Refining a minibinder against ApaG

The binder covers a surface of ApaG, a protein from Bacteroidota, built mostly from beta strands, with adjoining loops and a short stretch of helix. Aromatic and aliphatic side chains lie among charged ones here, and parts of the backbone are open to hydrogen bonding.

The target sequence is: METLITNGIKISVQPFYVAEESAPIQQKYIHAYRIVIENKSHNTVQLLDRHWIIIESNGLQKEVKGQGVVGEQPILNPGEKFEYSSWCPLVTDFGKMYGSYTMLRVDDGSTFEVQVPEFLLHPPFKMN

The starting design, a minibinder of 74 residues, is: QEEESEDEAFARRIIEFFLRDPEYREKARRAARNSGFSSIEEATREAARSYAKNGYGIALRDEDGNRLPLLQQY

Predicted structure:
């Protein structure tokens, strides 16, 4: 599990390799991950957008931008959490993801970026 | 009565993967009950249908604010 705090917003990420949905012979490596977003600041915030970079061991790079997460733009009062699950396919047996969320500070309408910690995507017996 | 699509079946299996963690399963069960489902299995099927249709599952919430894991690619 990887964790970062940016401007009082804590992001935790736990990746998993999903062997049952993967087919290495067909260059299909399925990963799942769980994210917890916790507002440890004194401000009410709203998650507006997400931005991902996915890099594979063969040099492939993919950028994903989207509104919200899982169909929501959650509003988090101080101390509140939001948890969600997602998945990511790779064509190689090793990669990484990192990214950010754009947050709105509700009180004054300003926006800021919250960093998602870099996490590795690999089968459990693959060592760096 | 409708047969599960390939996308729906995949989403269900990914949700079920997460539910193998007993602690996470209990959180999801509470969220499903609080959201009006009769079981976590029923909530899982509905989340999978939503994912296949919309690209994301459903936002269930228990009384403490915990949510059923929702799927989105990336």
């Amino acid at each position: 599990m990887e964790t970062l705090i940016t401007n009082g917003i804590k992001i935790s990420v736990q990746p998993f390799y999903v062997a049952e949905e993967s087919a290495p012979i067909q260059q299909k490596y399925i990963h799942a991950y769980r994210i917890v977003i916790e507002n440890k600041s004194h401000n009410t915030v709203q998650l507006l957008d997400r931005h991902w970079i996915i890099i594979e061991s063969n040099g492939l790079q993919k950028e994903v931008k989207g509104q919200g997460v899982v169909g929501e733009q959650p509003i988090l009062n101080p101390g509140e959490k939001f948890e969600y699950s997602s998945w990511c396919p790779l064509v190689t047996d090793f990669g990484k993801m990192y990214g950010s969320y754009t947050m709105l500070r509700v009180d004054d309408g300003s926006t800021f970026e919250v960093q998602v910690p870099e996490f590795l995507l690999h089968p459990p017996f693959k060592m760096n | 009565q409708e047969e599960e699509s390939e996308d729906e079946a995949f989403a269900r299996r990914i949700i079920e993967f997460f539910l193998r963690d007993p602690e996470y399963r209990e959180k999801a069960r509470r969220a499903a009950r609080n959201s009006g489902f009769s079981s976590i299995e029923e909530a899982t099927r509905e989340a999978a249908r939503s994912y296949a249709k919309n690209g994301y599952g459903i936002a269930l919430r228990d009384e403490d604010g915990n949510r059923l894991p929702l799927l989105q690619q990336y």

Every structure and outcome here is a computer prediction, and none comes from an experiment. Each mutant is made from the best design so far, called the parent, and compared with it. At the start, the binder's first helix lies against target Phe16, Val18 and Ala32, while its C-terminal tail runs past target Ser86 and Trp87.

Y51R, in the binder's third helix, is predicted to weaken binding. Tyr51 rests against target Trp87 and hydrogen-bonds to it, whereas arginine hardly reaches that residue. A flexible, charged chain seems a poor substitute for an aromatic ring beside the tryptophan, even though binder Ile14 now contacts it.

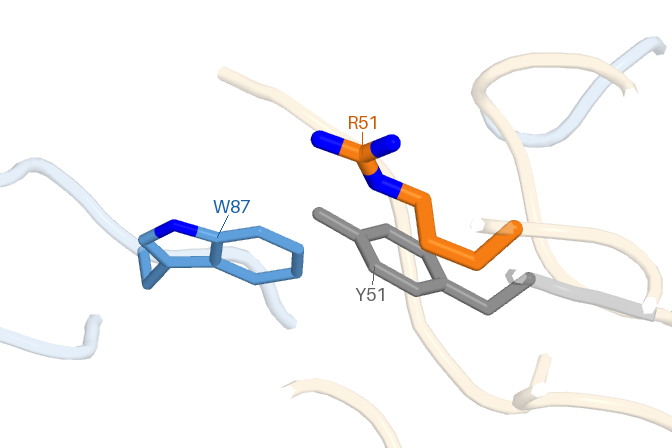
Y51R beside target Trp87, with the old side chain in gray, the new one in orange and the target in blue. The close-ups each come from a single predicted structure, whose polar contacts are dashed; only those that persist from model to model count as bonds in the text.

F18Y, in the first helix, is predicted to impair binding severely. Phe18 nestles among target Phe16, Ala32, Tyr33 and Ser85. The mutant cannot be placed reliably on the target, so there are no new contacts to read, but the site may lack room for the added hydroxyl.

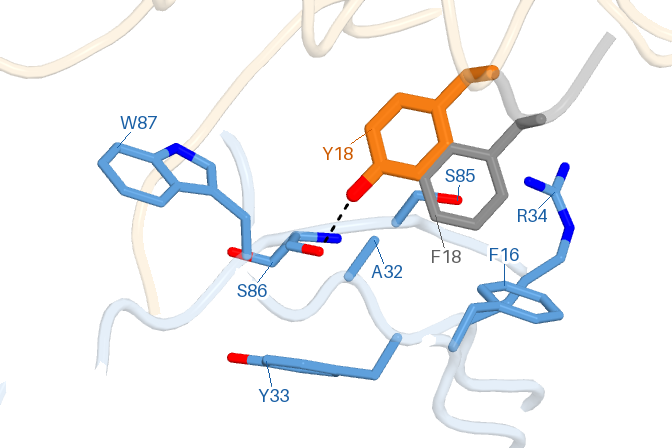
F18Y with target Phe16, Ala32, Tyr33 and Ser85.

With A59T, in the first strand, predicted binding is reduced. Threonine keeps alanine's contact with target Glu72 and adds a hydrogen bond to it, while binder Leu71 loses contact with target Ser86. These shifts do not clearly explain the result, but they show that an extra hydrogen bond need not help.

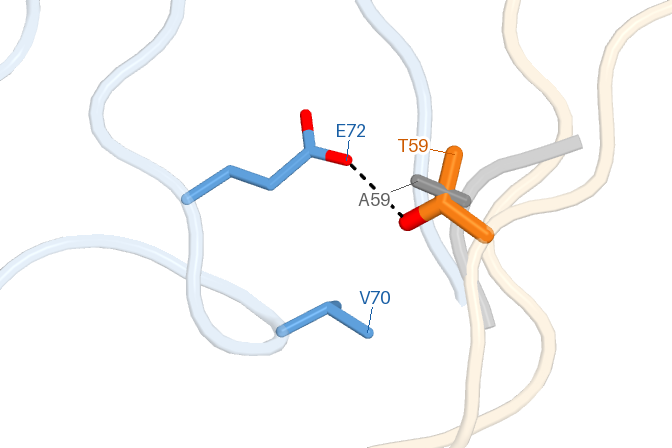
A59T with target Val70 and Glu72.

F18H is predicted to improve binding. Histidine gives up target Phe16 but stays against Ala32, Tyr33 and Ser85, and it hydrogen-bonds to target Arg34 and the backbone of Ser86. Elsewhere, binder Asp21 settles against Arg34, and binder Asn66 and Arg67 bond to the backbone of target Lys81. A compact polar ring probably satisfies the polar groups here without the length of tyrosine. This mutant becomes the parent.

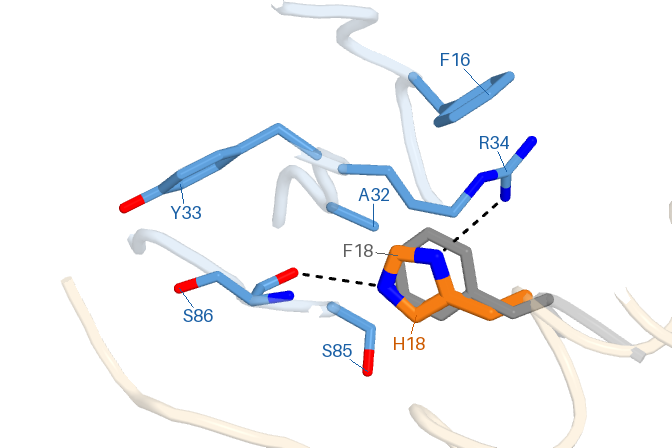
F18H with target Ala32, Tyr33, Arg34, Ser85 and Ser86.

L71T, in the tail, makes a much poorer predicted binder. Threonine preserves the backbone hydrogen bond to target Ser85 but loses leucine's packing against target Ser86 and Trp87. Binder His18 also shifts, losing its bond to Ser86. The shorter side chain apparently cannot fill leucine's place.

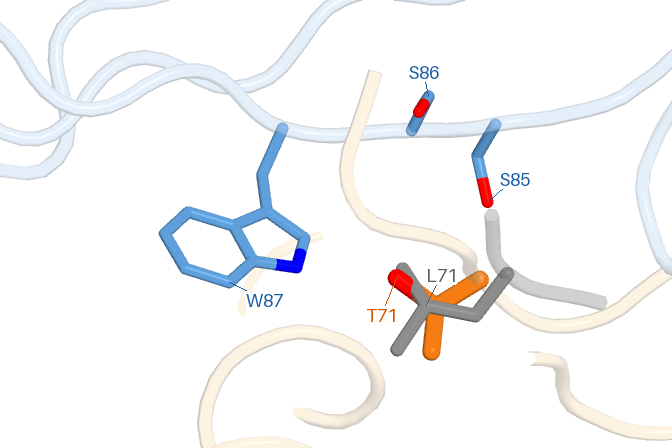
L71T with target Ser85, Ser86 and Trp87.

The Q72S mutant is predicted to bind far more weakly. In the parent's tail, Gln72 lies against target Arg50, Val69, Val70 and Tyr84 and hydrogen-bonds to the Val70 backbone. Serine retains the main-chain bonds and adds a bond to target Ser86, but it packs only against Val70 and no longer bonds to it. Glutamine's reach seems to matter.

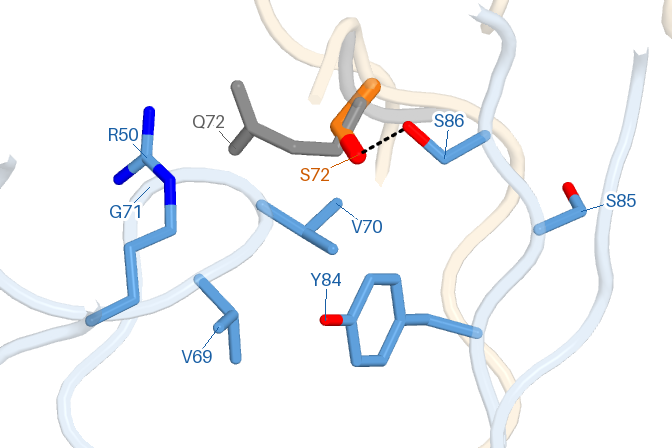
Q72S with target Val69, Val70, Tyr84 and Ser86.

H18F+S38K is predicted to weaken binding. The restored phenylalanine regains target Phe16 but cannot make histidine's hydrogen bonds to target Arg34 and Ser86. Binder position 38, in a loop, has no lasting contact with the target as serine or lysine. The reversion is the likelier cause, given the earlier comparison at position 18, though S38K is not tested alone.

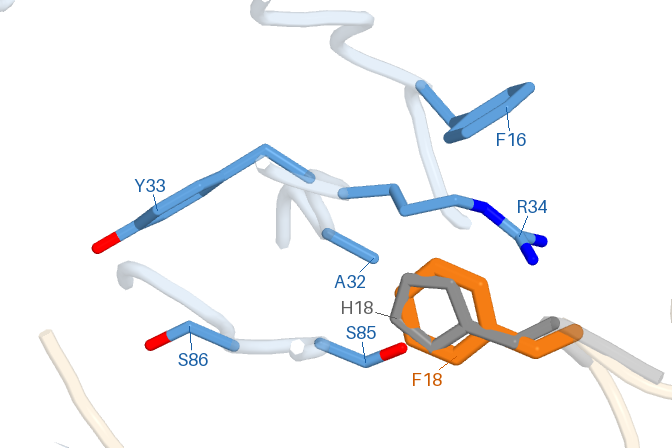
H18F with target Phe16, Arg34, Ser85 and Ser86.

After F17G, in the first helix, predicted binding is sharply reduced. Phe17 covers a hydrophobic patch formed by target Phe16, Val18 and Ala32, while glycine only grazes Phe16. Removing the side chain probably leaves this patch exposed, and glycine may also loosen the helix that carries His18.

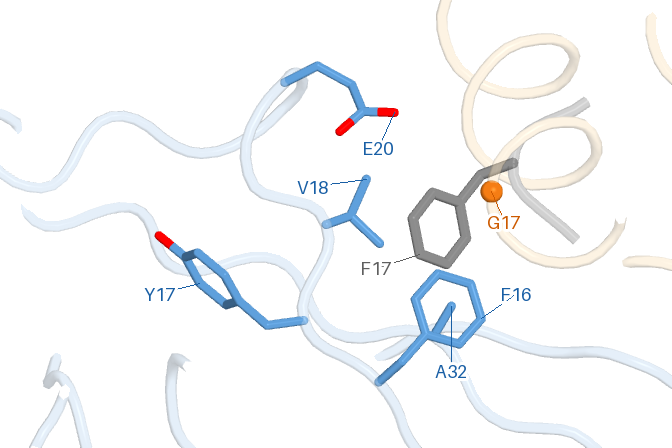
F17G with target Phe16, Val18 and Ala32.

L71V is predicted to impair binding greatly. Valine makes only glancing contact with target Val70, Ser85 and Trp87, and the backbone bond to Ser85 disappears. Valine and threonine are both short and branch close to the backbone, so the position appears to need leucine's length and shape, beyond simple hydrophobicity.

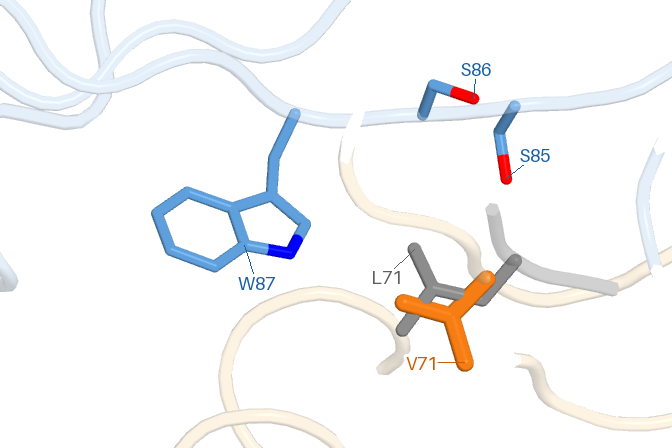
L71V with target Ser85, Ser86 and Trp87.

Y24K, in the second helix, gives a far poorer predicted binder. Tyr24 lies against target Arg34 and Glu83 and hydrogen-bonds to target Ser85. No dependable arrangement emerges for the mutant complex, so any reason is tentative: lysine removes the ring and could bring a positive charge close to Arg34.

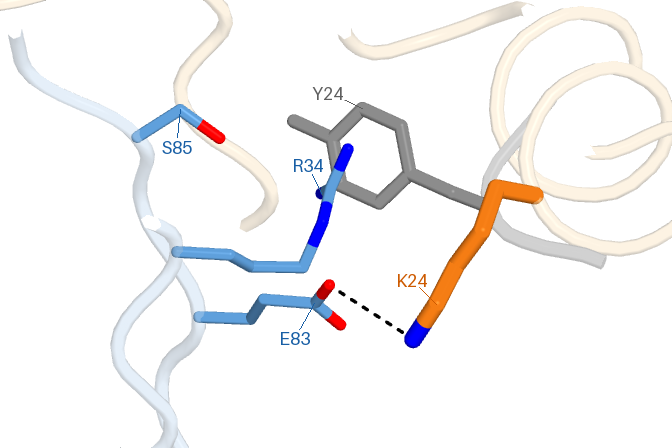
Y24K with target Arg34, Glu83 and Ser85.

Q72L is predicted to weaken binding substantially. Of glutamine's contacts, leucine keeps only the backbone pairing with target Ser85, and neighboring binder Leu71 slips off target Trp87. Together with the serine mutant, this suggests that position 72 needs both length and a polar tip able to bond to the backbone of target Val70.

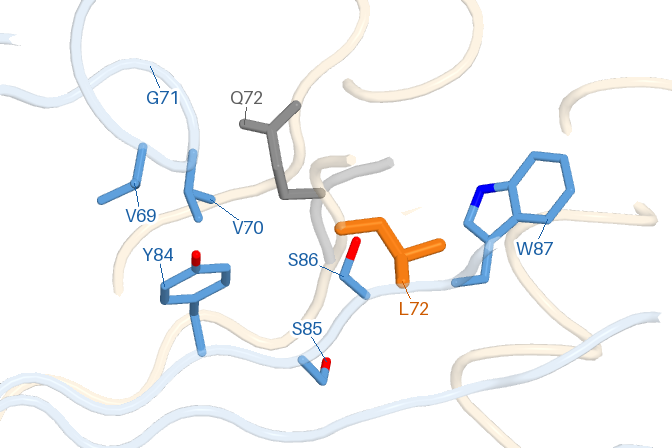
Q72L with target Val70, Tyr84, Ser85 and Trp87.

The R20E mutant, changed in the first helix, is predicted to bind more weakly. Arg20 forms a salt bridge with target Glu20, and glutamate puts a negative charge beside that same acid. Trading attraction for repulsion is the likely cost, and the binder's hydrogen bonds to target Lys81 are lost as well.

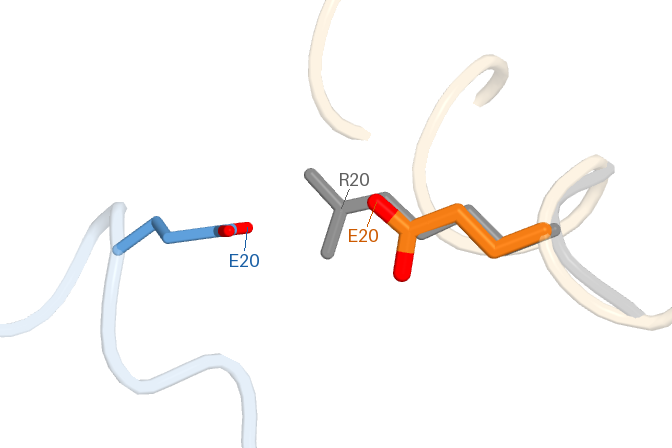
R20E with target Glu20.

With R13H+G57R, predicted binding is greatly reduced. In the parent, Arg13 of the first helix forms a salt bridge with target Glu21, and the loop residue Gly57 just brushes target Val70. The mutant's placement is too uncertain to interpret. Losing the bridge, crowding the loop, or both could be responsible.

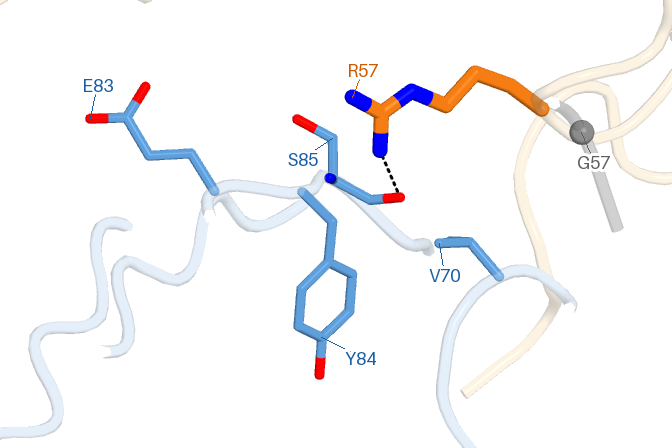
G57R with target Val70, Glu83, Tyr84 and Ser85.

G57F is predicted to impair binding severely, again leaving the binder without a trustworthy position on the target. Since glycine scarcely meets target Val70, lost contacts cannot account for this. Both bulky replacements fit the idea that the loop needs glycine's small size or unusual backbone freedom.

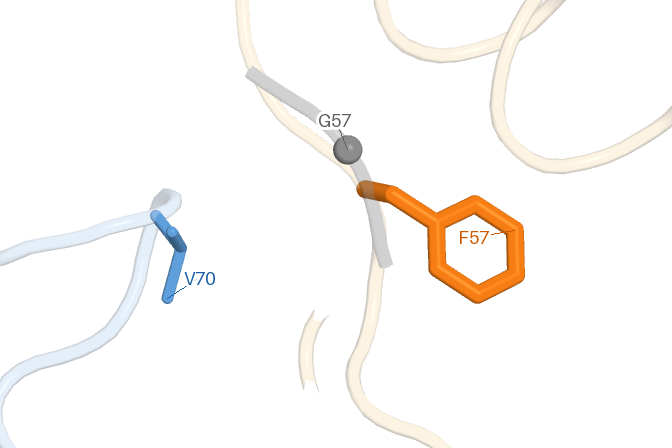
G57F with target Val70.

L68H, in the second strand, is a much poorer predicted binder than the parent. Histidine lies against target Glu83 just as leucine does, and the only contact lost is between binder Gln72 and target Arg50. The contacts do not explain so large an effect.

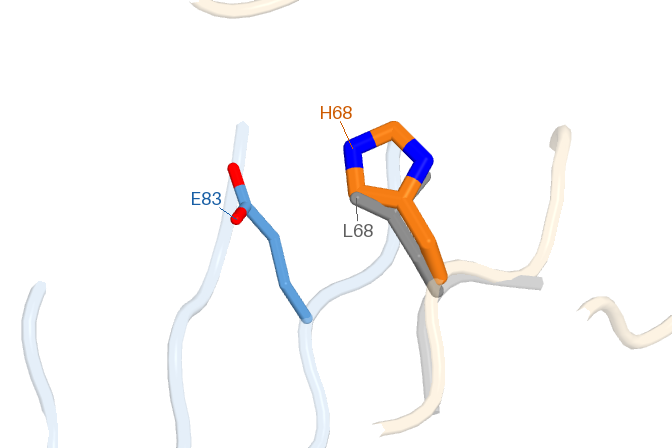
L68H with target Glu83.

D21N, in the loop after the first helix, is predicted to weaken binding greatly. Asp21 sits against target Arg34 in a salt bridge, while asparagine makes little contact with it. Binder His18 also stops packing against that arginine. Because aspartate and asparagine are nearly the same shape, the negative charge is probably what matters.

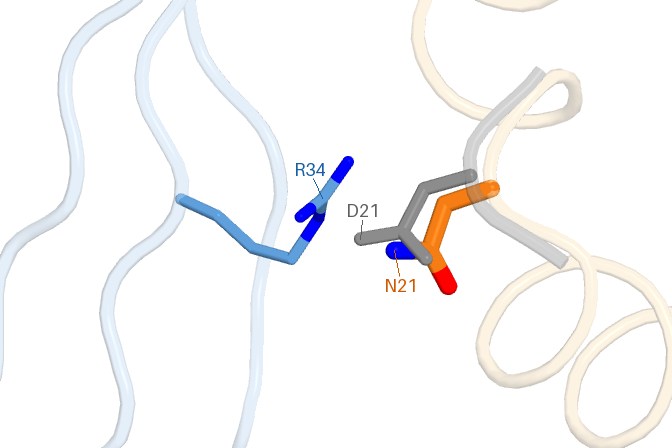
D21N with target Arg34.

F17V+R67Y is predicted to strengthen binding. Val17 loses target Ala32 but, unlike glycine, still covers target Phe16 and Val18. In the second strand, Tyr67 gives up arginine's salt bridge with target Glu72 and adds target Leu76 to its packing against Pro74 and Phe82, with the backbone pairing intact. The ring may suit this nonpolar patch, but neither change is tested alone, so neither can take the credit. Both pass into the new parent.

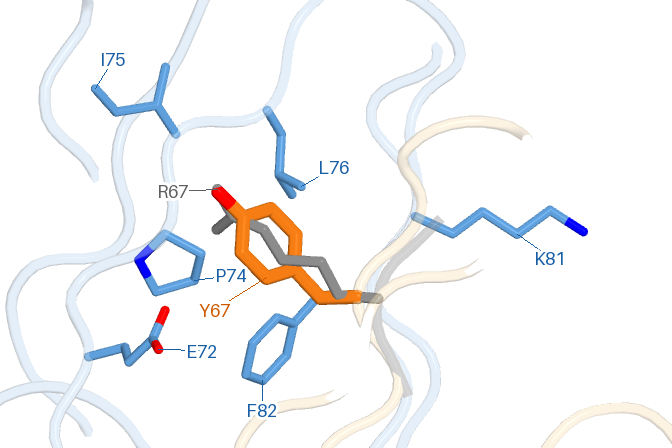
R67Y with target Glu72, Pro74, Leu76 and Phe82.

The Q73K mutant, changed in the tail, is predicted to bind far more weakly. Lysine keeps glutamine's contact with target Trp87 and also reaches target Pro89. However, binder Gln72 loses target Arg50 and Tyr84, and binder Tyr67 loses target Leu76. The local gain may come at the expense of a good fit elsewhere.

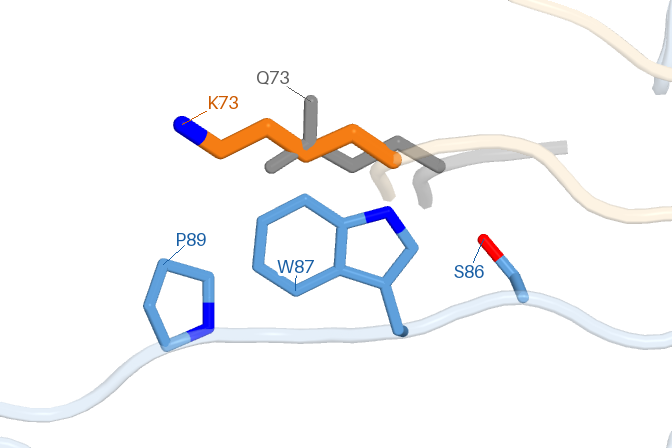
Q73K with target Ser86, Trp87 and Pro89.

P69A, in the second strand, is predicted to improve binding. Alanine keeps proline's contacts with target Val70 and Phe82, loses Tyr84, and gains backbone hydrogen bonds with target Glu83 and Ser85. Proline has no backbone NH and restricts the chain's shape, so replacing it probably lets the binder and target strands pair more fully. The change is kept.

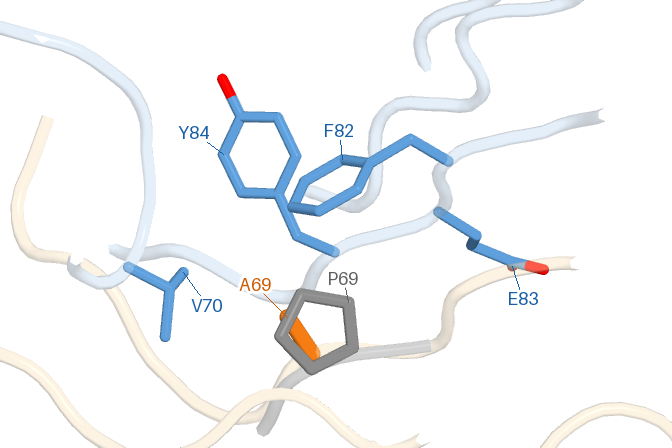
P69A with target Val70, Phe82, Glu83 and Tyr84.

The best design overall carries F17V+F18H+R67Y+P69A. It is predicted to bind far more tightly than the starting design, and its interface is modelled with confidence.

Its sequence is: QEEESEDEAFARRIIEVHLRDPEYREKARRAARNSGFSSIEEATREAARSYAKNGYGIALRDEDGNYLALLQQY

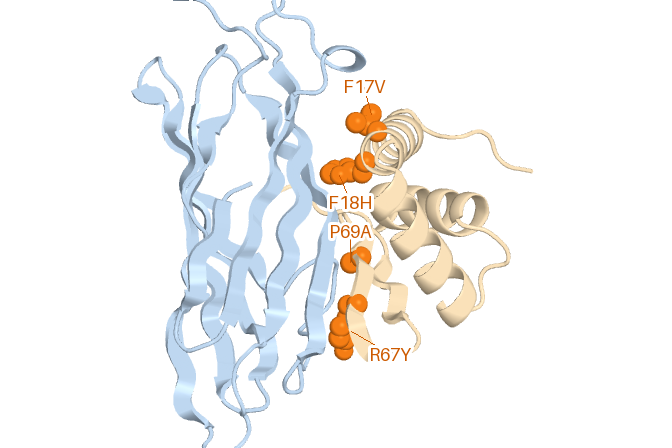
The whole final complex, with the target in pale blue, the binder in pale orange and the side chains of F17V+F18H+R67Y+P69A as orange spheres.

The predictions favor a binder that pairs its backbone with the target strand from Lys81 to Trp87. Along that stretch of the binder they favor alanine over proline at 69, leucine at 68 and 71, and glutamine at 72 and 73. Tyr67, introduced together with Val17, covers target Pro74, Leu76 and Phe82. Binder Tyr74, never varied, makes extensive contacts at the other end.

In and around the binder's helices, the predictions favor a hydrophobic side chain at 17, a compact hydrogen-bonding ring at 18, and tyrosines at 24 and 51. They also favor complementary charges, with a positive residue at 20 facing target Glu20 and a negative one at 21 facing target Arg34. The changes to avoid are those that break these charge pairs, put glycine at 17 or tyrosine at 18, shorten 71 or 72, or add bulk at 57 or 59.